# A Nanobody on an AAA-ATPase: Notebook of Single and Paired Edits

The target is an AAA-ATPase, a member of a family of enzymes that use ATP to drive mechanical work; the sequence here may be one domain of it. The binder is a nanobody of 123 residues. Both chains are numbered sequentially from the first residue shown, so the nanobody numbers do not follow an antibody numbering scheme.

Target sequence: MGAVTLVGDRQTGKTHGLLAVAVADAIRGRRVVYQAQTLTVAYDHMRDVAEMIPETLIRRVSRTNGKYRIELFNGGVVWFRSHGQEALPASRRIDTYLLDDWASSWVPKAASAAEFLYVAQMAEDA

Starting binder sequence: QVQLVESGGGLVQAGGSLRLSCAASGSLSEILSMGWYRQAPGKERELVAAIVSNGSTKYADSVKGRFTISRDNAKNTVYLQMNSLKPEDTAVYYCNFYDLLTGGGLLGLYAYWGKGTPVTVSS

Computed backbone of the complex, before any changes:
């Protein structure tokens, strides 16, 4: 499946676009990974996503040992990871993988295996 | 365009029962959840119960075992059976629907709220 890359078109809006995809896909019962530069940033965005998802649909918000995720009653889930964390175990099927603030030409193995991959690339430095 | 109309509230003695109903009028696209919230004076609004489109239910701890949520999808109606009522259940009860609308290349998540129906439980 192809990748969609968000490059340089709206730097302040790229993260919001990824979070909107996370919400939309989770509400449709899909399994989503959102990966930010640091765990602190990933956690902040977990809060944002939880506020965007109807409370009635949320089964659990988990913060255990850096394993941040939002689980929905319909089977949808969003995992929140840092760039330094390993992807989820290969046995976990991931439908949508969201890479935020990504600077590398390579992607994590789990991201390349997802049905959909969205990459918000960092603008090139001078 | 969508209106939610609650009914079934009122005054009841502690230990009694009430059944709340909430029907949607107008066009809904894809209902994701139906639910009930309540707000007592001076307190924050809290989720009481919800039923998700796949039939899963969610209850506040304070009402588990006493309240039962149910629905009639053909009538776009949600119900809350409230048994063993306590004075602490006194509040204005609001029904809520979340609807998922797609169109124009956008995914729209819409929240609808009723005007509320007061419930008073006397000791």
């Amino acid at each position: 499946m192809g990748a969609v890359t968000l490059v340089g078109d709206r730097q302040t809006g790229k993260t919001h676009g990824l979070l909107a995809v996370a919400v939309a896909d989770a509400i449709r019962g899909r399994r989503v990974v959102y990966q930010a530069q640091t765990l602190t940033v990933a956690y902040d965005h977990m809060r944002d996503v939880a506020e965007m998802i109807p409370e009635t649909l949320i089964r659990r918000v988990s913060r255990t040992n850096g394993k941040y995720r939002i689980e929905l009653f319909n089977g949808g889930v969003v995992w929140f990871r840092s760039h330094g964390q390993e992807a989820l175990p290969a046995s976990r099927r991931i439908d949508t993988y969201l890479l935020d603030d990504w600077a590398s030409s390579w992607v994590p193995k789990a991201a390349s295996a997802a049905e959909f991959l969205y990459v918000a690339q960092m603008a090139e430095d001078a | 365009q969508v209106q939610l109309v609650e009914s079934g509230g009122g005054l009841v003695q502690a230990g009694g029962s009430l059944r709340l109903s909430c029907a949607a009028s107008g066009s809904l696209s894809e209902i994701l959840s139906m639910g009930w919230y309540r707000q007592a004076p001076g307190k924050e609004r809290e989720l009481v119960a919800a039923i998700v489109s796949n039939g899963s239910t969610k209850y506040a701890d304070s009402v588990k075992g006493r309240f039962t949520i149910s629905r009639d999808n053909a009538k776009n109606t949600v119900y809350l059976q409230m048994n063993s009522l306590k004075p602490e259940d006194t509040a204005v009860y609001y029904c809520n629907f979340y609807d998922l609308l797609t169109g124009g290349g956008l995914l729209g998540l819409y929240a609808y709220w009723g005007k509320g129906t007061p419930v008073t439980v006397s000791s």

The starting design sits on the target with all three of its CDR loops and part of its framework. In CDR1, Leu32 packs against target Leu57 and Ser33 hydrogen-bonds to target Thr56. Framework residues Tyr37 and Leu47 also lie against Thr56. In CDR2, Val52 and Ser56 rest on target Phe73, while Asn54 and Lys58 hydrogen-bond to the target backbone. In CDR3, Tyr98 and Leu109 cover target Pro54, and Leu107 touches target Ala24. It is mostly a greasy contact with a few polar anchors.

Every structure and every outcome below is computed, not measured; whether any of these designs really binds has not been tested.

Each trial applies its edits to the running best, which at first is the starting design.

## Trial 1: Y98F

The edit Y98F, in CDR3, is computed to be unfavorable, and the running best keeps Tyr98. Before the edit, Tyr98 packs on target Pro54. Afterwards the model cannot place Phe98 with confidence. The two side chains differ only by a hydroxyl, so the loss probably reflects a need for some polarity here, though the starting contacts show no hydrogen bond from Tyr98.

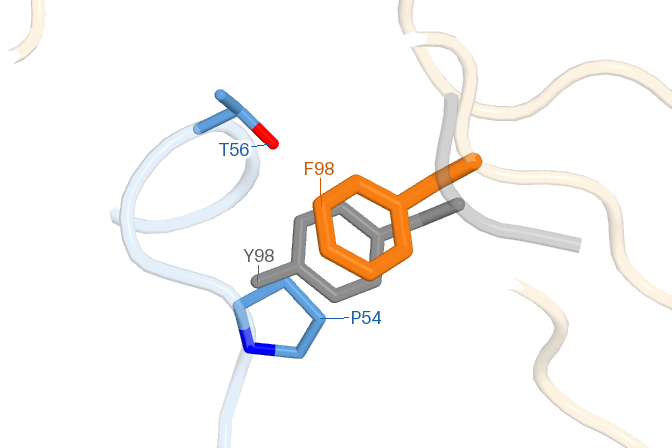
Close-up of Y98F, with the old side chain in gray, the new one in orange, and target residues Pro54 and Thr56 in blue. Only one of the repeated predictions is pictured each time, with dashes for its possible hydrogen bonds; the description keeps to bonds found in a majority of the models.

## Trial 2: L32P/L100Y

This trial joins L32P in CDR1 to L100Y in CDR3. Predicted binding is far weaker, and neither edit is kept. Leu32 starts out against target Leu57, and Leu100 only grazes target Ile27. Neither Pro32 nor Tyr100 settles into a reliable position. Proline is smaller and more rigid than leucine, which may cost the contact at 32, but the pair cannot show which edit does the damage.

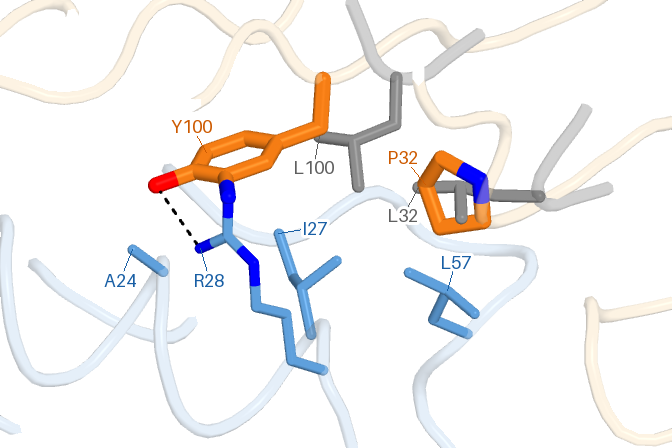
Close-up of L32P and L100Y, with target residues Ala24, Ile27, Arg28 and Leu57.

## Trial 3: S33N/L109F

Here S33N in CDR1 is paired with L109F in CDR3. The pair is expected to hurt badly, and the running best is unchanged. Ser33 gives up its hydrogen bond to target Thr56, and Leu109 its packing on target Pro54; the modeled positions of Asn33 and Phe109 are both uncertain. Both new side chains are larger than the old ones and may not fit this pose, but the blame cannot be divided between them.

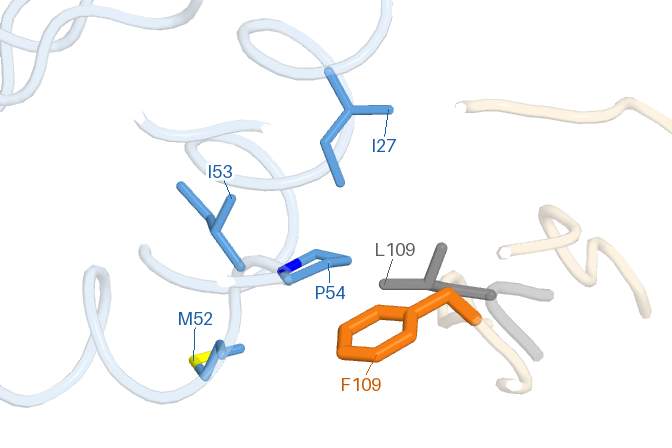
Close-up of L109F, with target residues Ile27, Met52, Ile53 and Pro54.

## Trial 4: S33Y

With S33Y, predicted binding is stronger, and Tyr33 joins the running best. The hydrogen bond from Ser33 to target Thr56 disappears, and Tyr33 packs on target Leu57 instead. The whole binder also shifts. Glu30 now forms a salt bridge with target Arg28, Leu32 moves from Leu57 to target Ala24, and Tyr37 hydrogen-bonds to Thr56, while Leu47 and Ala50 lose some packing. A plausible reading is that the broad aromatic ring covers Leu57 better than serine can, with the new salt bridge adding to the gain.

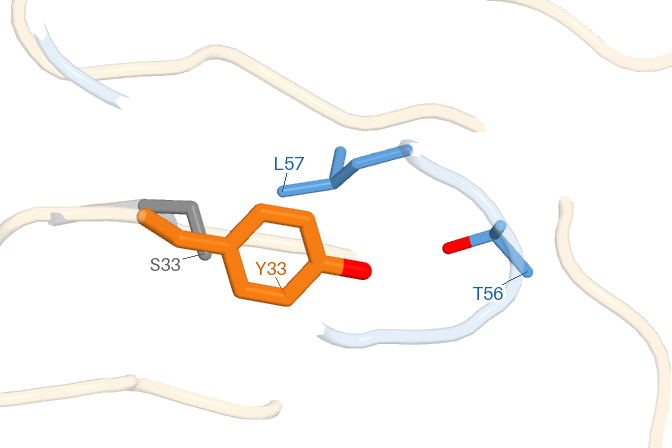
Close-up of S33Y, the old binder laid onto the new pose, with target residues Thr56 and Leu57.

## Trial 5: L107V

The edit L107V, in CDR3, is computed to be roughly neutral, so Leu107 stays. Leucine at 107 packs on target Ala20 and Val21; the shorter valine keeps only Ala20. Tyr37 also loses its packing on target Thr56. Valine is still nonpolar, which may be why so little changes overall.

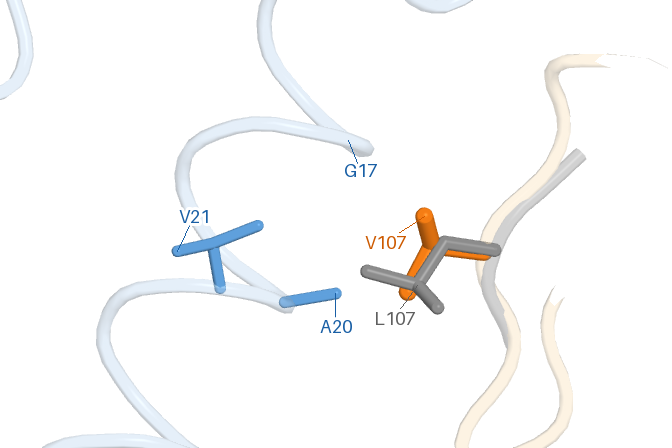
Close-up of L107V, with target residues Gly17, Ala20 and Val21.

## Trial 6: S53Y

Changing CDR2 by S53Y is expected to hurt a great deal, and Ser53 is retained. Serine makes only glancing contact with target Ile27 and Arg28. The model finds no dependable place for Tyr53. The likely problem is bulk: a small residue fits at this spot, and a large ring may not.

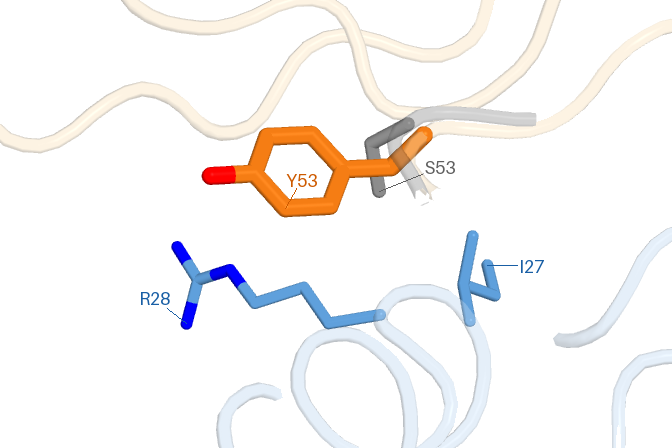
Close-up of S53Y, with target residues Ile27 and Arg28.

## Trial 7: S53R

The same position now takes arginine, S53R. This too is computed to be unfavorable, though less severely than tyrosine, and Ser53 remains. Arg53 holds no lasting contact with the target, while neighboring Asn54 picks up a hydrogen bond to the backbone of target Asn74. That gain does not make up the difference. Arginine is long and positively charged, and target Arg28 is close by, so crowding and like-charge repulsion may both contribute.

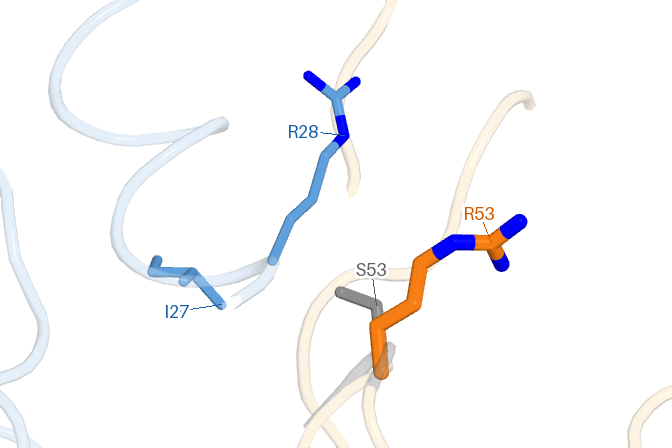
Close-up of S53R, with target residues Ile27 and Arg28.

## Trial 8: L32K/L100A

L32K and L100A are tried together, in CDR1 and CDR3. Predicted binding is much weaker, and both leucines stay. In the running best, Leu32 packs on target Ala24 and Ile27, and Leu100 on Ala24. Neither replacement is placed confidently. Lysine brings a charge to a nonpolar patch beside Arg28, and alanine offers less surface than leucine; either could hurt, and the trial does not separate them.

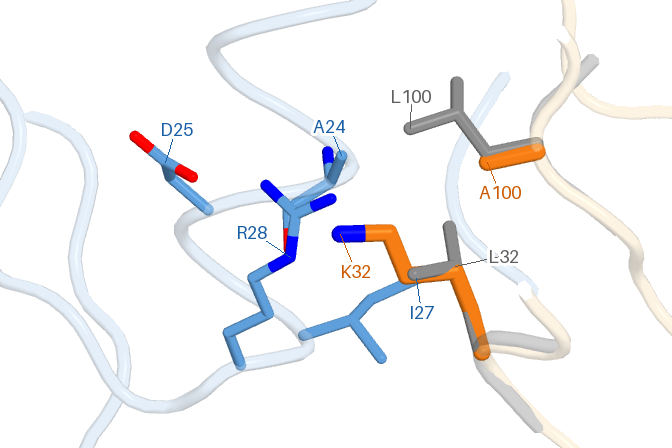
Close-up of L32K and L100A, the variant laid onto the earlier design's pose, with target residues Ala24, Asp25, Ile27 and Arg28.

## Trial 9: S53W/N54Y

Two neighbors in CDR2 change at once, S53W and N54Y. The result is computed to be strongly unfavorable, and neither is carried forward. Ser53 again has only slight contact with target Ile27 and Arg28, whereas Asn54 packs on Arg28 and Asn74. Both new aromatic side chains end up without a trustworthy position. Excess size is the simplest explanation, in keeping with the earlier edits at 53, but the share due to Tyr54 is unknown.

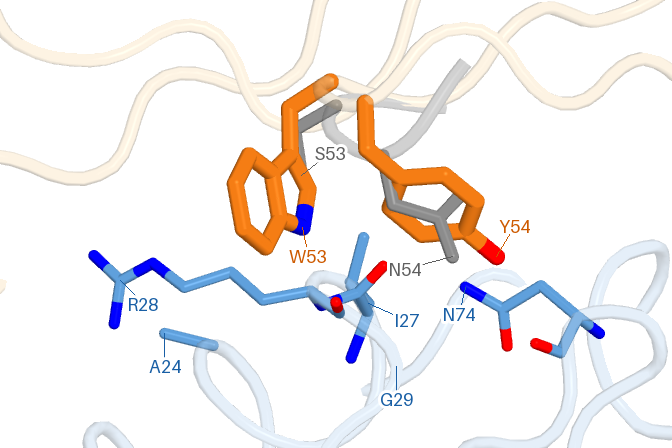
Close-up of S53W and N54Y, the variant laid onto the earlier design's pose, with target residues Ala24, Ile27, Arg28, Gly29 and Asn74.

## Trial 10: Y98H

Back in CDR3, Y98H is expected to help, and His98 enters the running best. Tyr98 had packed on target Ile27 and Pro54 and hydrogen-bonded to the backbone of Met52; His98 keeps only the Pro54 packing. The gains lie elsewhere. Tyr33 now packs on Pro54 and hydrogen-bonds to target Thr56, and Asn54 hydrogen-bonds to the backbone of target Asn74. Histidine is smaller than tyrosine but still polar, which may leave room for Tyr33 to make these contacts.

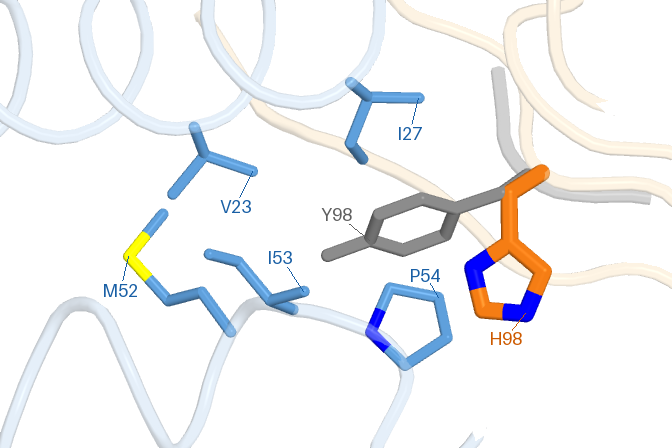
Close-up of Y98H, with target residues Val23, Ile27, Met52, Ile53 and Pro54.

## Trial 11: G108S

With G108S in CDR3, predicted binding is weaker, and Gly108 is kept. The glycine only brushes target Ala20, and Ser108 has no stable contact of its own. The neighbors show more change: Leu106 loses its packing on target His16, and Leu107 loses both a backbone hydrogen bond to His16 and its packing on Ala20, gaining only Val21. Even serine's small side chain may be enough to disturb this tight stretch of the loop.

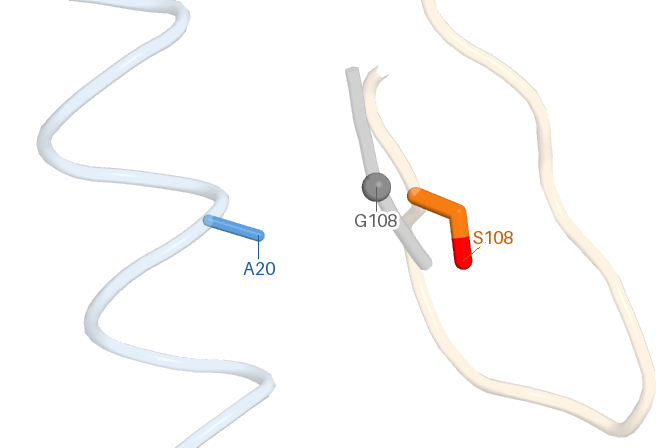
Close-up of G108S, with target residue Ala20.

## Trial 12: L107P/L109W

Two CDR3 edits, L107P and L109W, are made together. The pair is computed to be favorable, and both join the running best. Leu107 gives up its backbone hydrogen bond to target His16 and its packing on Ala20, and Pro107 packs on Gly17 and Val21. Leu109, which had only light contact, becomes Trp109, which packs on target Ala20, Val23, Ala24, Ile27 and Met52 and hydrogen-bonds to the Met52 backbone. Tryptophan's large nonpolar surface suits this greasy patch, so it may supply much of the gain, but proline's share is not isolated.

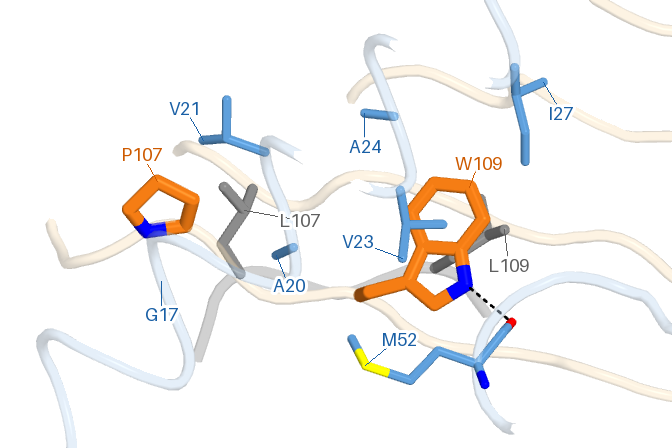
Close-up of L107P and L109W, with target residues Gly17, Ala20, Val21, Val23, Ala24, Ile27 and Met52.

## Trial 13: H98M

Position 98 is edited again, H98M. Predicted binding is far weaker, and His98 stays. Met98 actually packs on both Ile27 and Pro54 of the target, where His98 touches only Pro54. In exchange, Tyr33 loses its packing on Pro54 and its hydrogen bond to Thr56, and Leu100 lets go of Ala20. As with phenylalanine, a nonpolar side chain fares poorly here, which again points to a preference for polarity.

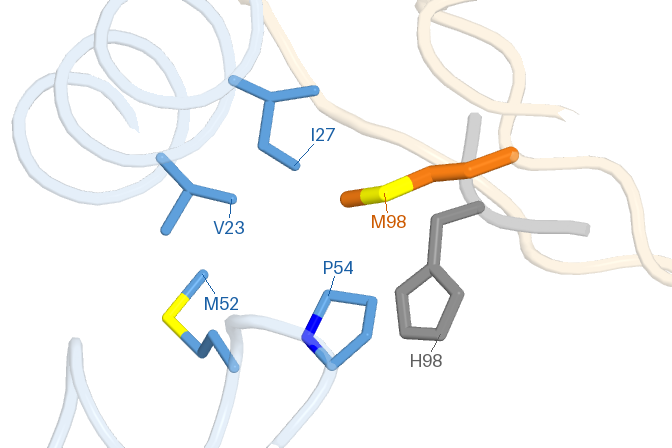
Close-up of H98M, with target residues Val23, Ile27, Met52 and Pro54.

## Trial 14: S56D

In CDR2, S56D is expected to help, and Asp56 is carried forward. The contacts do not explain why. Ser56 packs on target Phe73, and Asp56 makes no steady contact at all. Leu32, Val52 and Lys58 also each lose a packing contact, with Arg28, Ile27 and Phe73 respectively.

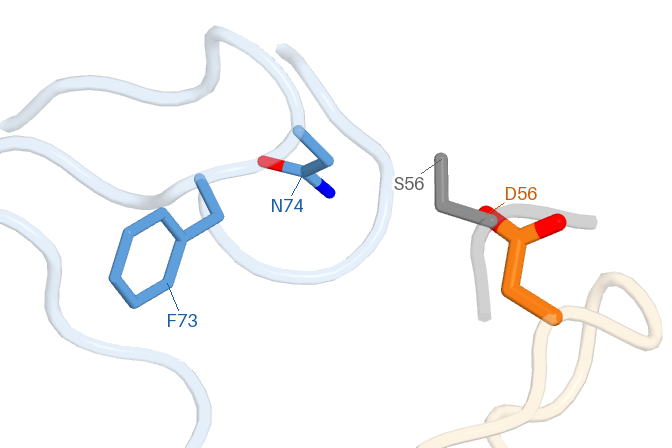
Close-up of S56D, with target residues Phe73 and Asn74.

## Trial 15: W109D

The edit W109D replaces the CDR3 tryptophan with aspartate. It is computed to be highly unfavorable, and Trp109 remains. The tryptophan packs on target Ala20, Val23, Ala24, Ile27 and Met52, and it has hydrogen bonds to His16 and to the Met52 backbone. Asp109 has no reliable modeled position. A small, charged side chain is a poor match for a largely nonpolar patch, which probably accounts for the loss.

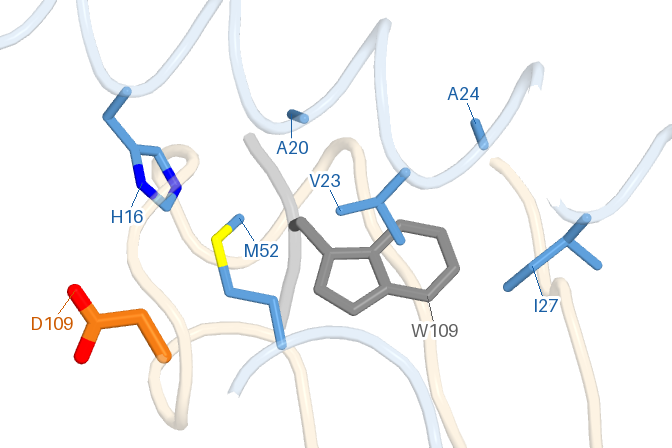
Close-up of W109D, the variant laid onto the earlier design's pose, with target residues His16, Ala20, Val23, Ala24, Ile27 and Met52.

## Trial 16: L32M/L106F

L32M in CDR1 is combined with L106F in CDR3. Predicted binding is stronger, and both edits are kept. Leu32 packs only on target Ala24, while Met32 reaches Ala24, Ile27 and Arg28. Leu106 packs on target Leu6, Gly13 and Lys14, and Phe106 adds Thr12. Both replacements remain nonpolar and cover more of the target, a likely reason for the gain, though its split between them is unknown.

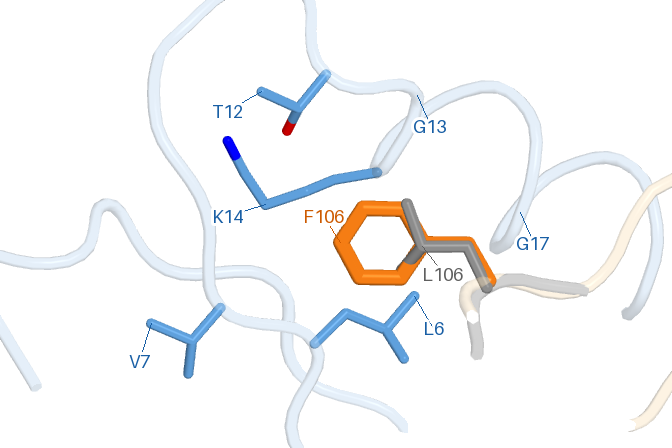
Close-up of L106F, with target residues Leu6, Val7, Thr12, Gly13, Lys14 and Gly17.

## The overall best design

The design from Trial 16 is the overall best. It carries L32M, S33Y, S56D, Y98H, L106F, L107P and L109W, and its predicted binding is far stronger than that of the starting design.

Final binder sequence: QVQLVESGGGLVQAGGSLRLSCAASGSLSEIMYMGWYRQAPGKERELVAAIVSNGDTKYADSVKGRFTISRDNAKNTVYLQMNSLKPEDTAVYYCNFHDLLTGGGFPGWYAYWGKGTPVTVSS

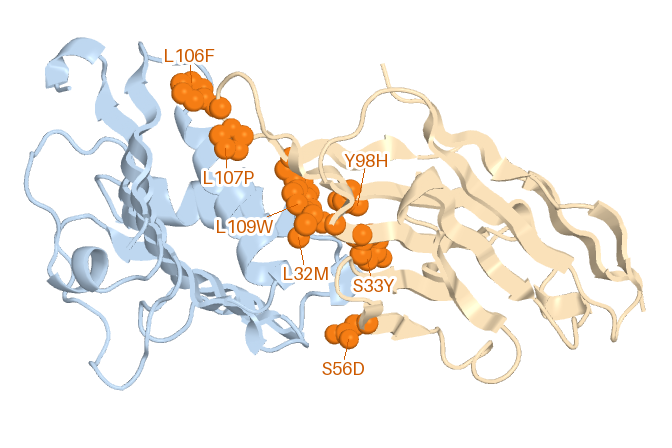
The whole final complex, target in pale blue and binder in pale orange, with the side chains that differ from the start shown as orange spheres.

## What this target wants from a binder

The predictions favor a CDR3 that lays nonpolar bulk along the target helix from His16 to Arg28. Position 109 is the center of this: Trp109 covers Ala20, Val23, Ala24, Ile27 and Met52, and aspartate there is heavily penalized. Phenylalanine at 109 also failed, but only alongside S33N, so it is not ruled out. Phe106 extends the contact to Leu6, Thr12, Gly13 and Lys14. Pro107 sits well on Gly17 and Val21, though it was tested only with Trp109. Gly108 is best left without a side chain.

Position 98 favors a polar ring. Histidine is predicted to be better than tyrosine, while phenylalanine and methionine both lose ground, even though methionine keeps its packing.

In CDR1, tyrosine is favored at 33, where it covers Pro54 and Leu57 and hydrogen-bonds to Thr56. Position 32 seems to want a flexible nonpolar side chain, since methionine appears in a favorable pair and proline and lysine in unfavorable ones. Glu30, never edited, pairs its charge with Arg28 and looks worth keeping.

In CDR2, position 53 should stay small: tyrosine and arginine are each predicted to hurt, as is a pair containing tryptophan. Asp56 is favored for reasons the contacts do not reveal, so it is a result to reuse with care rather than a rule.